# Mutating a nanobody against a DUF4258 protein

The target was a small DUF4258 domain-containing protein from Aquificae bacteria. Its binding site comprised an exposed strand, the loop following it, and parts of both chain ends.

Target sequence: MSYNSCELSNHFWLKWEERKKFMLKKGITPETIKKFALNPDIVLPDDVYPSRAWHIKRISGRCLKIVVEPSGDKLIVITAYFDRTLKRKGLCG

Starting nanobody: DVQLQASGGGSVQAGGSLRLSCVASQNIFSILSMGWYRQVPGSQRERVALIAGSFIDYAGSVEGRFTISRDNAKNSIYLQMNNLKPEDSAVYYCRAVSYGSYWGQGTQVTVSS

Predicted starting complex, target first:
């Protein structure tokens, strides 16, 4: 099962305003986040919110963690950030 | 849809071993995480092991005793359970996570003291 489209949530945009300067410096745009959400390197469960999953993209030794939730035939991106715990566990590189 | 078939449960004395198997209906292991969960009556399911690519994670209560593994050619994951304790008694479920979440039927593990 795969999704062919992806939307960014209101919560994503709120957090983007806090993160955009750093993200853009790393070459990460909202459009690249949508592309990575649809083509992750690894998918991990979200045990707190079972309807959600973590789509992980490895970028230059870091893990971009994209929290997604299915809605019909689309993925909704709830938030995206670089996850230090996954890096410490050796997932990123 | 992914269909999962779990097997290998049974009864064993404390200190014994069991090996659980879970077969998936399609080859989705390249980007899919899979795991083993367990549930005793009256409690929520808890994750005991996770495998996603080369990443493996265990619950603290089973680390060192349980080993998750994957055989991509057979579309299967396994849980080797060694040095079993009565508190490991539960119904064990396999789970596959991709763009959705899929559960296998449970297999009962009973450990006698």
């Amino acid at each position: 099962m795969s999704y062919n489209s992806c939307e960014l949530s209101n919560h994503f945009w709120l957090k983007w305003e806090e993160r955009k300067k750093f993200m853009l410096k790393k070459g990460i745009t909202p459009e690249t986040i949508k592309k990575f959400a649809l083509n992750p390197d690894i998918v991990l469960p979200d045990d707190v919110y079972p309807s959600r999953a973590w789509h992980i993209k490895r970028i230059s030794g870091r893990c971009l963690k994209i929290v997604v939730e299915p809605s019909g035939d689309k993925l909704i991106v709830i938030t995206a950030y670089f996850d230090r715990t996954l890096k410490r566990k050796g997932l990123c590189g | 849809d992914v269909q999962l078939q779990a097997s290998g449960g049974g009864s064993v004395q404390a200190g014994g071993s069991l090996r659980l198997s879970c077969v998936a209906s399609q080859n989705i292991f390249s980007i899919l995480s899979m795991g083993w969960y367990r549930q005793v009556p009256g409690s929520q399911r808890e994750r005991v092991a996770l495998i996603a690519g080369s990443f493996i994670d265990y619950a603290g209560s089973v680390e060192g005793r349980f080993t998750i593994s994957r055989d991509n050619a057979k579309n299967s994951i396994y849980l080797q359970m060694n040095n079993l304790k009565p508190e490991d008694s539960a119904v064990y479920y396999c789970r596959a996570v991709s763009y959705g979440s899929y559960w296998g039927q449970g297999t009962q593990v009973t450990v006698s003291s």

Residues are numbered sequentially along each chain, not by an antibody scheme. All structures and outcomes here were computed, and none was tested in the laboratory.

At the start, the nanobody met the target's D41–P45 strand through S33, L50 and V97. Its Y37, R47 and R95 held the target's loop residue D47, its F55 and D57 met target K89, and its Y99 and Y102 lay against the target's N-terminus. Each trial mutated the best design so far, called the parent, and was compared with it.

## Trial 1: I31W and S33N

Both mutations fell in CDR1, where I31 had no steady contact and S33 hydrogen-bonded to the backbone of target V43. The variant was predicted to bind worse. It could not be placed reliably on the target, so its contacts were unknown. Either larger side chain may have crowded the strand.

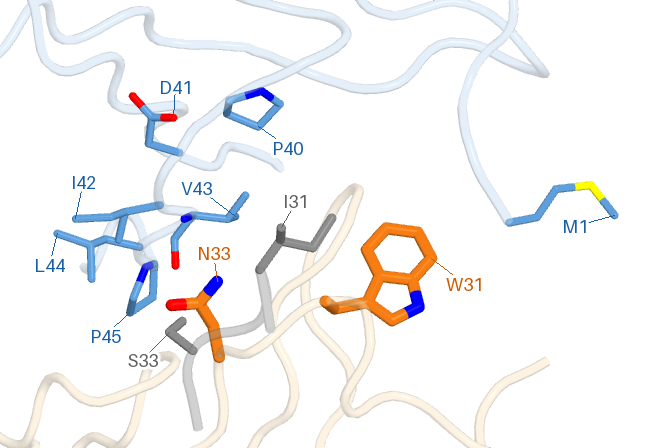
I31W and S33N near target residues P40–P45, with old side chains in gray, new ones in orange and target residues in blue. Dashes in these pictures mark polar contacts in a single prediction; a bond that most other predictions lack is treated as absent in the text.

## Trial 2: F55S and Y102W

F55 in CDR2 rested against target K89 and L91, and Y102 in CDR3 against target M1. Predicted binding was weaker, with no dependable pose. Serine would give up the ring's nonpolar surface, though the bulkier tryptophan could also have contributed.

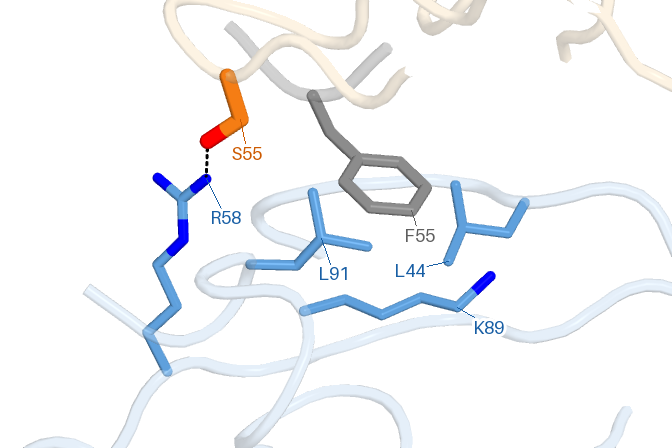
F55S with target L44, R58, K89 and L91.

## Trial 3: S33Q, R95K and Y99L

S33 bonded to the target strand, R95 in CDR3 formed a salt bridge with target D47, and Y99 covered target M1, S2 and Y3. Together the mutations were expected to hurt, and the binding mode became uncertain. Lysine keeps arginine's charge but not its branched hydrogen-bonding group, one possible cost among several.

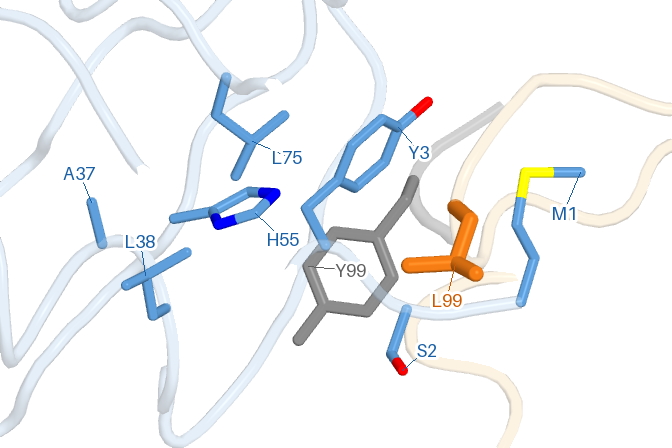
Y99L laid onto the parent's pose, near target M1, S2 and Y3.

## Trial 4: I31Q

This mutation alone replaced I31, which had no lasting contact with the target. It was predicted to be beneficial, and the variant became the parent. Q31 made a backbone-to-backbone hydrogen bond with target V43, and the nanobody's A52 gained contact with target I42. Because the bond used main-chain atoms, glutamine probably acted indirectly, letting CDR1 settle along the strand.

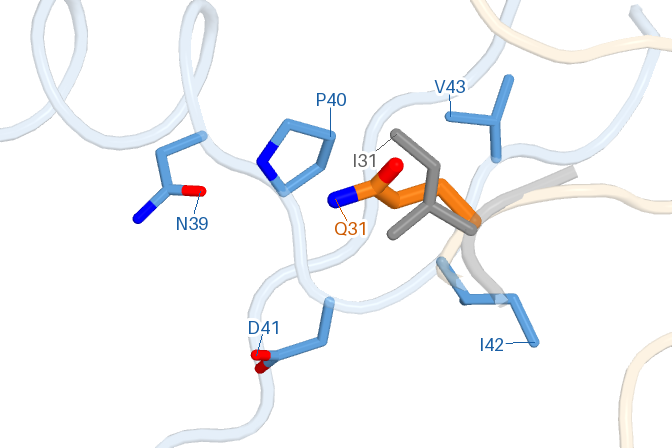
I31Q beside target residues N39–V43.

## Trial 5: S33Y and S98I

In the new parent, S33 bonded to target V43 and touched target L44, while S98 in CDR3 only grazed V43. The variant was predicted to bind much worse, and no convincing complex emerged. A tyrosine ring may not fit where serine lay so close to the strand, but the isoleucine's effect could not be separated.

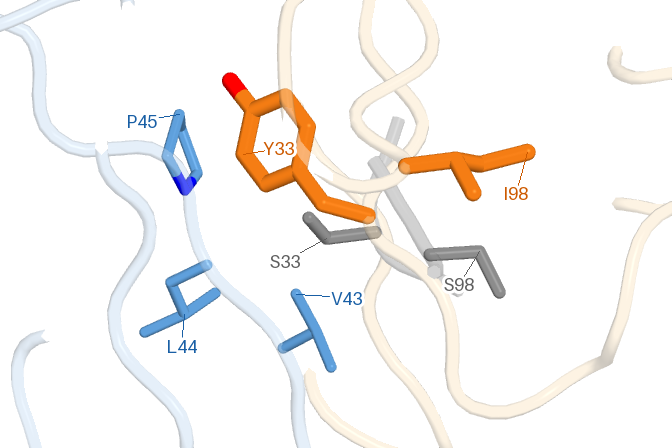
S33Y and S98I with target V43, L44 and P45.

## Trial 6: R95Y

R95 paired with target D47 and hydrogen-bonded to the backbone of target P50. Replacing it was predicted to be deleterious and left the pose in doubt. Tyrosine has no positive charge to offer the aspartate, and as the only mutation here it pointed to a real role for the arginine.

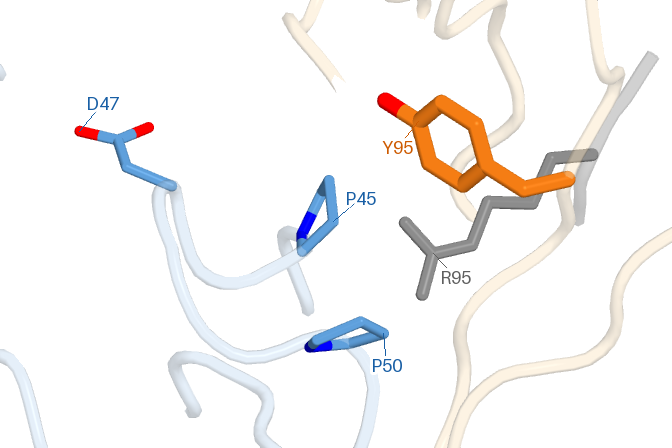
R95Y with target P45, D47 and P50.

## Trial 7: F55I and R95Y

The same substitution of R95, a partner of target D47, was combined with a change at F55, which lay on target K89 and L91. Predicted binding was far weaker than the parent's, again without a trustworthy pose. The drop exceeded that of R95Y alone, suggesting that branched isoleucine was a poor substitute for the flat ring.

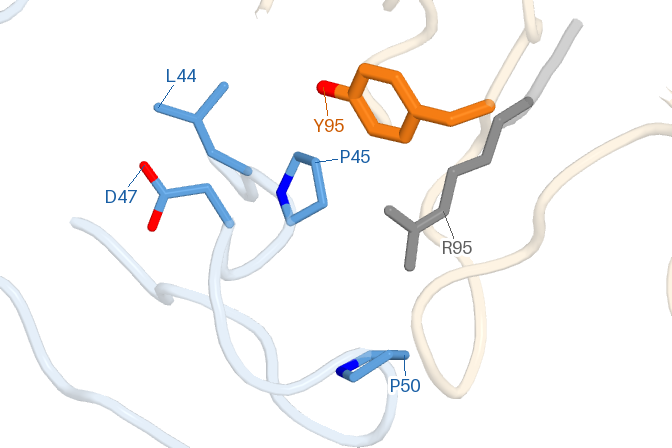
R95Y with target L44, P45, D47 and P50.

## Trial 8: F55N, R95L and S98D

These mutations replaced the ring on target K89 and L91, the arginine at target D47 and the serine skimming target V43. The combination was predicted to be harmful, and the nanobody found no clear position. Losing both nonpolar packing and a salt bridge was a plausible cause.

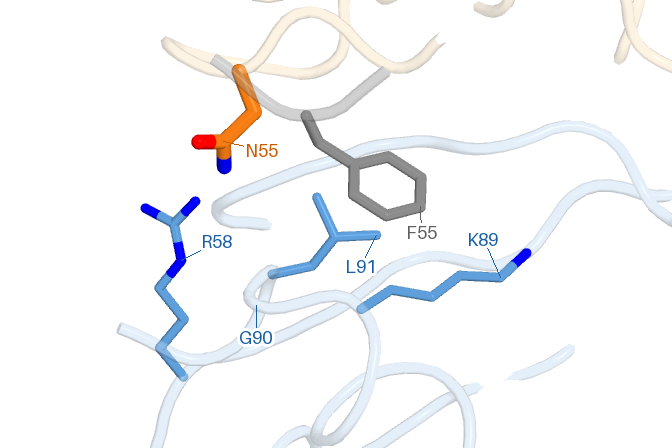
F55N with target R58, K89, G90 and L91.

## Trial 9: D57N

D57 in CDR2 lay against target K89 and formed a salt bridge with it. The variant was predicted to bind worse, with its placement unresolved. Asparagine is nearly the same shape as aspartate but uncharged, so the negative charge was probably what mattered.

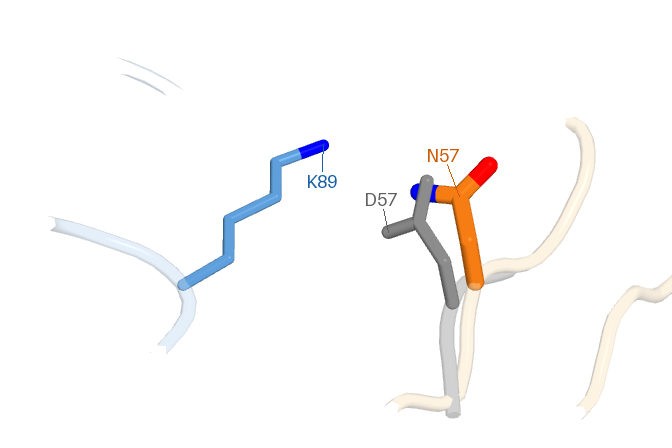
D57N with target K89.

## Trial 10: F55W and Y99N

F55 contacted target K89 and L91, while Y99 touched target M1 and bonded through its backbone to target Y3. Predicted binding was stronger, and both mutations were carried forward.

W55 kept the old contacts, reached target L44 and L86, and hydrogen-bonded to the K89 backbone. N99 touched target M1 and Y3 and bonded to the M1 backbone, while S33 lost its contact with target L44. Tryptophan's broader ring and NH donor seemed well suited to this leucine-rich patch, although neither mutation was tried alone.

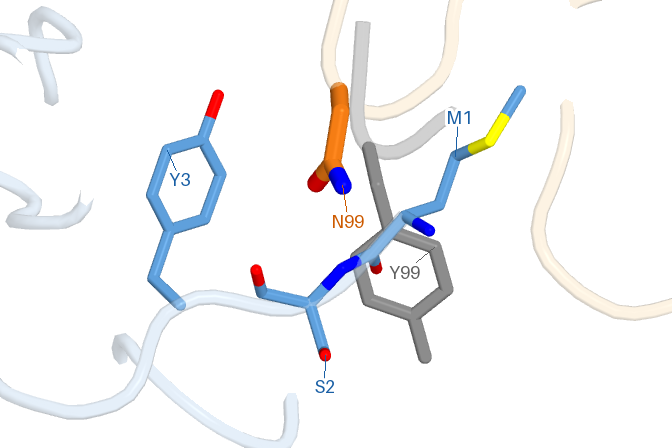
Y99N with target M1, S2 and Y3.

## Trial 11: D57G and N99D

D57 held the salt bridge to target K89, and N99 sat against target M1 and Y3. The pair was expected to hurt badly, and no reliable pose remained. Glycine removed the charge that D57N had already implicated, and aspartate lacks the side-chain donor that asparagine could offer the M1 backbone.

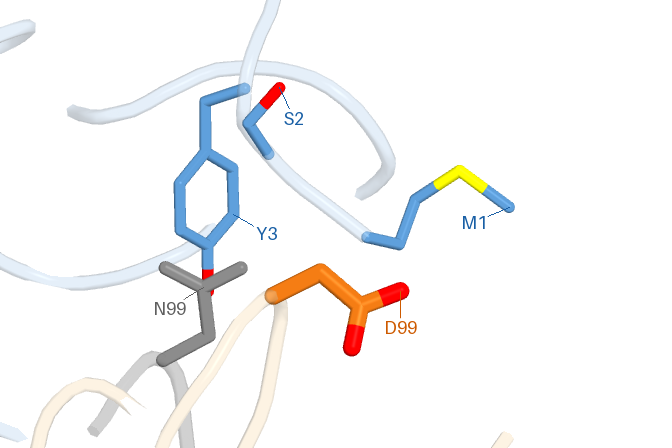
N99D with target M1, S2 and Y3.

## Trial 12: A52D and S98K

A52 in CDR2 touched target I42, and S98 had only slight contact with target V43. The variant was predicted to bind far worse and could not be positioned with confidence. Both mutations put charges beside nonpolar strand residues, where shedding water would probably be costly.

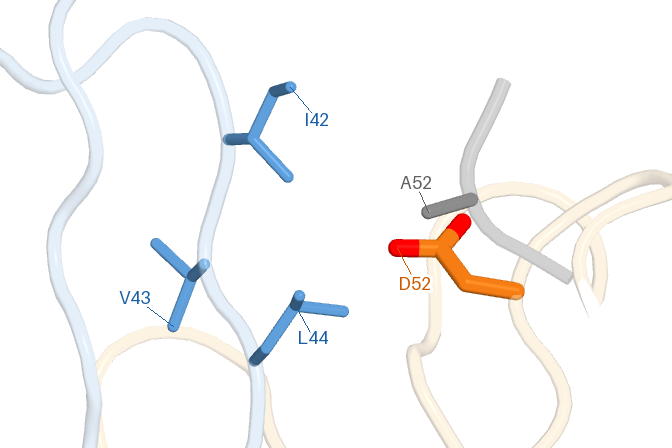
A52D with target I42, V43 and L44.

## Trial 13: L32Y

L32 in CDR1 only brushed target V43. The mutation was predicted to be neutral, and the parent was kept. Y32 made no steady contact, and the backbone bond between Q31 and target V43 disappeared. The contacts did not explain why that loss carried no apparent cost.

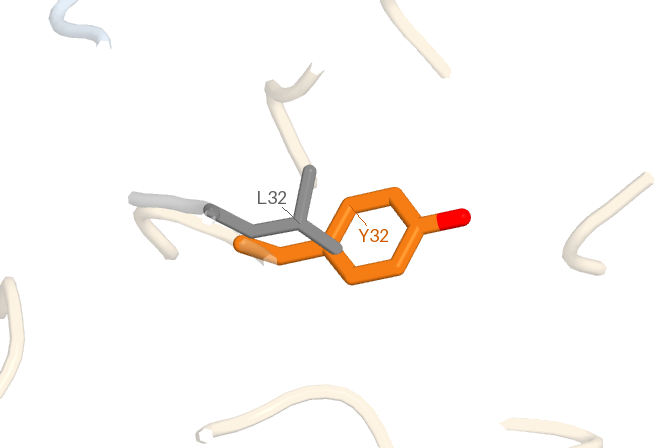
L32Y, with no target residue close enough to be drawn.

## Trial 14: Q31Y, R95L and V97K

Q31 bonded to the backbone of target V43, R95 paired with target D47, and V97 in CDR3 rested on target P45. Predicted binding fell sharply, leaving no credible pose. The variant removed a salt bridge and put a charge against proline, and the tyrosine may also have disturbed CDR1.

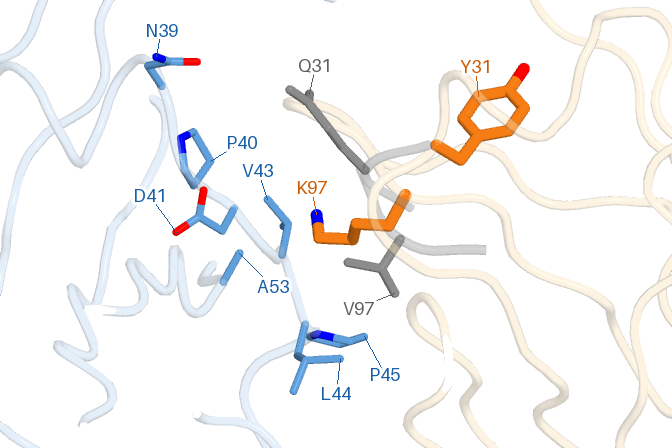
Q31Y and V97K near target N39, P40, D41, V43, L44 and P45.

## Trial 15: A52M and W55L

A52 touched target I42, and W55 spanned target L44, L86, K89 and L91. These mutations were predicted to be strongly deleterious, with the complex poorly defined. Both new residues were nonpolar, so shape may have mattered: methionine needs more room than alanine, and leucine offers neither tryptophan's breadth nor its NH donor.

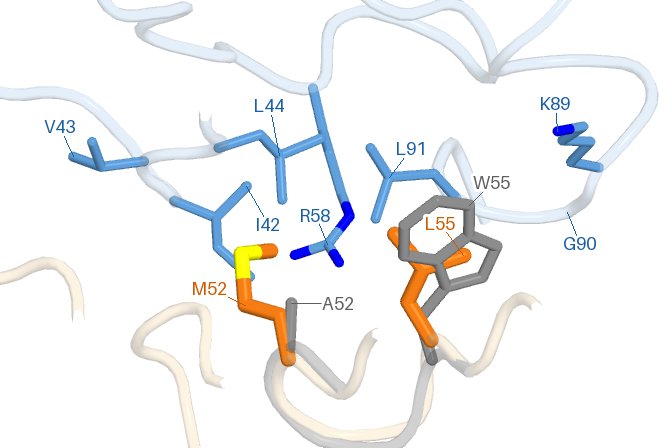
A52M and W55L laid onto the parent's pose, near target I42, L44, K89 and L91.

## Trial 16: F29S, S33A and V97L

F29 in CDR1 had no steady contact, S33 bonded to the backbone of target V43, and V97 touched target P45. The variant was predicted to bind much better and became the parent.

A33 made a backbone-to-backbone bond with target V43 and packed against L44, while L97 spread across target V43, L44 and P45. S29 stayed clear of the target. Elsewhere, L32 gained contact with target V43 and R95 with target P45, while N99 lost its bond to target M1. A small residue at 33 and a longer nonpolar one at 97 may have let the nanobody fit the strand more closely, but no single mutation could be credited.

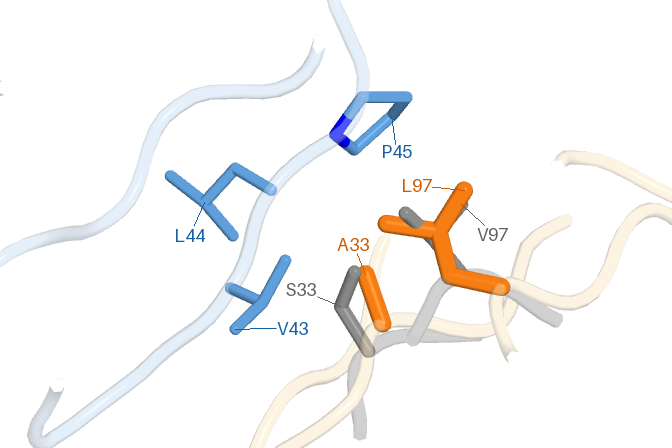
S33A and V97L with target V43, L44 and P45.

## Trial 17: A52W and D57E

A52 lay against target I42, and D57 paired with target K89. The variant was predicted to bind far worse, had no dependable pose and was set aside. Tryptophan may have overfilled the space by I42, and glutamate, though still negative, may have been too long for the salt bridge.

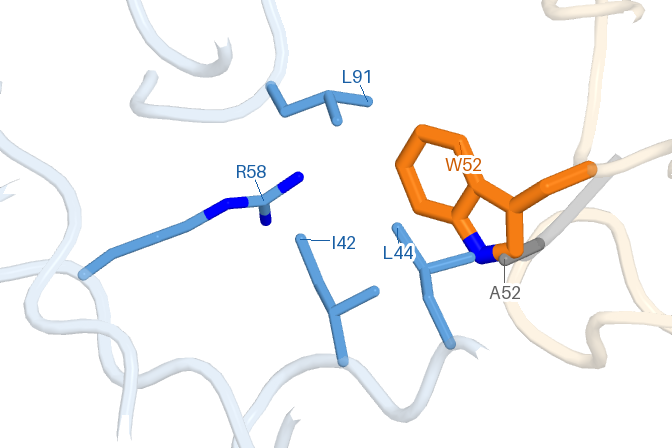
A52W with target I42, L44, R58 and L91.

## The final design

The best design came from trial 16 and carried F29S, I31Q, S33A, F55W, V97L and Y99N. It was predicted to bind far better than the starting nanobody, with a confidently modelled interface.

Final nanobody: DVQLQASGGGSVQAGGSLRLSCVASQNISSQLAMGWYRQVPGSQRERVALIAGSWIDYAGSVEGRFTISRDNAKNSIYLQMNNLKPEDSAVYYCRALSNGSYWGQGTQVTVSS

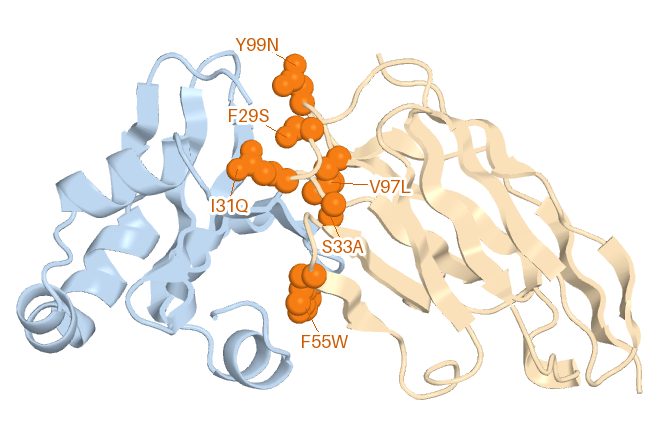
The final complex, with the target in pale blue, the nanobody in pale orange and side chains that differ from the start as orange spheres.

## What this target wants from a binder

The predictions favored a close fit along the target's I42–P45 strand. The binder's Q31 and A33 paired with the V43 backbone, while L32, L50, A52 and L97 covered the strand's nonpolar side chains. Small residues appeared to suit binder positions 33 and 52, and leucine position 97.

Around the strand, the predictions favored a broad aromatic residue at binder position 55, with tryptophan reaching target L44, K89 and L91. They also favored complementary charges: binder D57 for target K89, and binder R95 for target D47, supported by the framework's R47 and Y37. The target's N-terminus seemed less central, since N99 made no steady contact in the final model.

The changes to avoid, according to these predictions, were loss of the charge at binder position 57 or 95, a nonaromatic residue at 55, added bulk at 33 or 52, and new charges against the nonpolar strand. The evidence was most direct for D57 and R95, each of which was mutated alone, while the other cautions rested on combined mutations.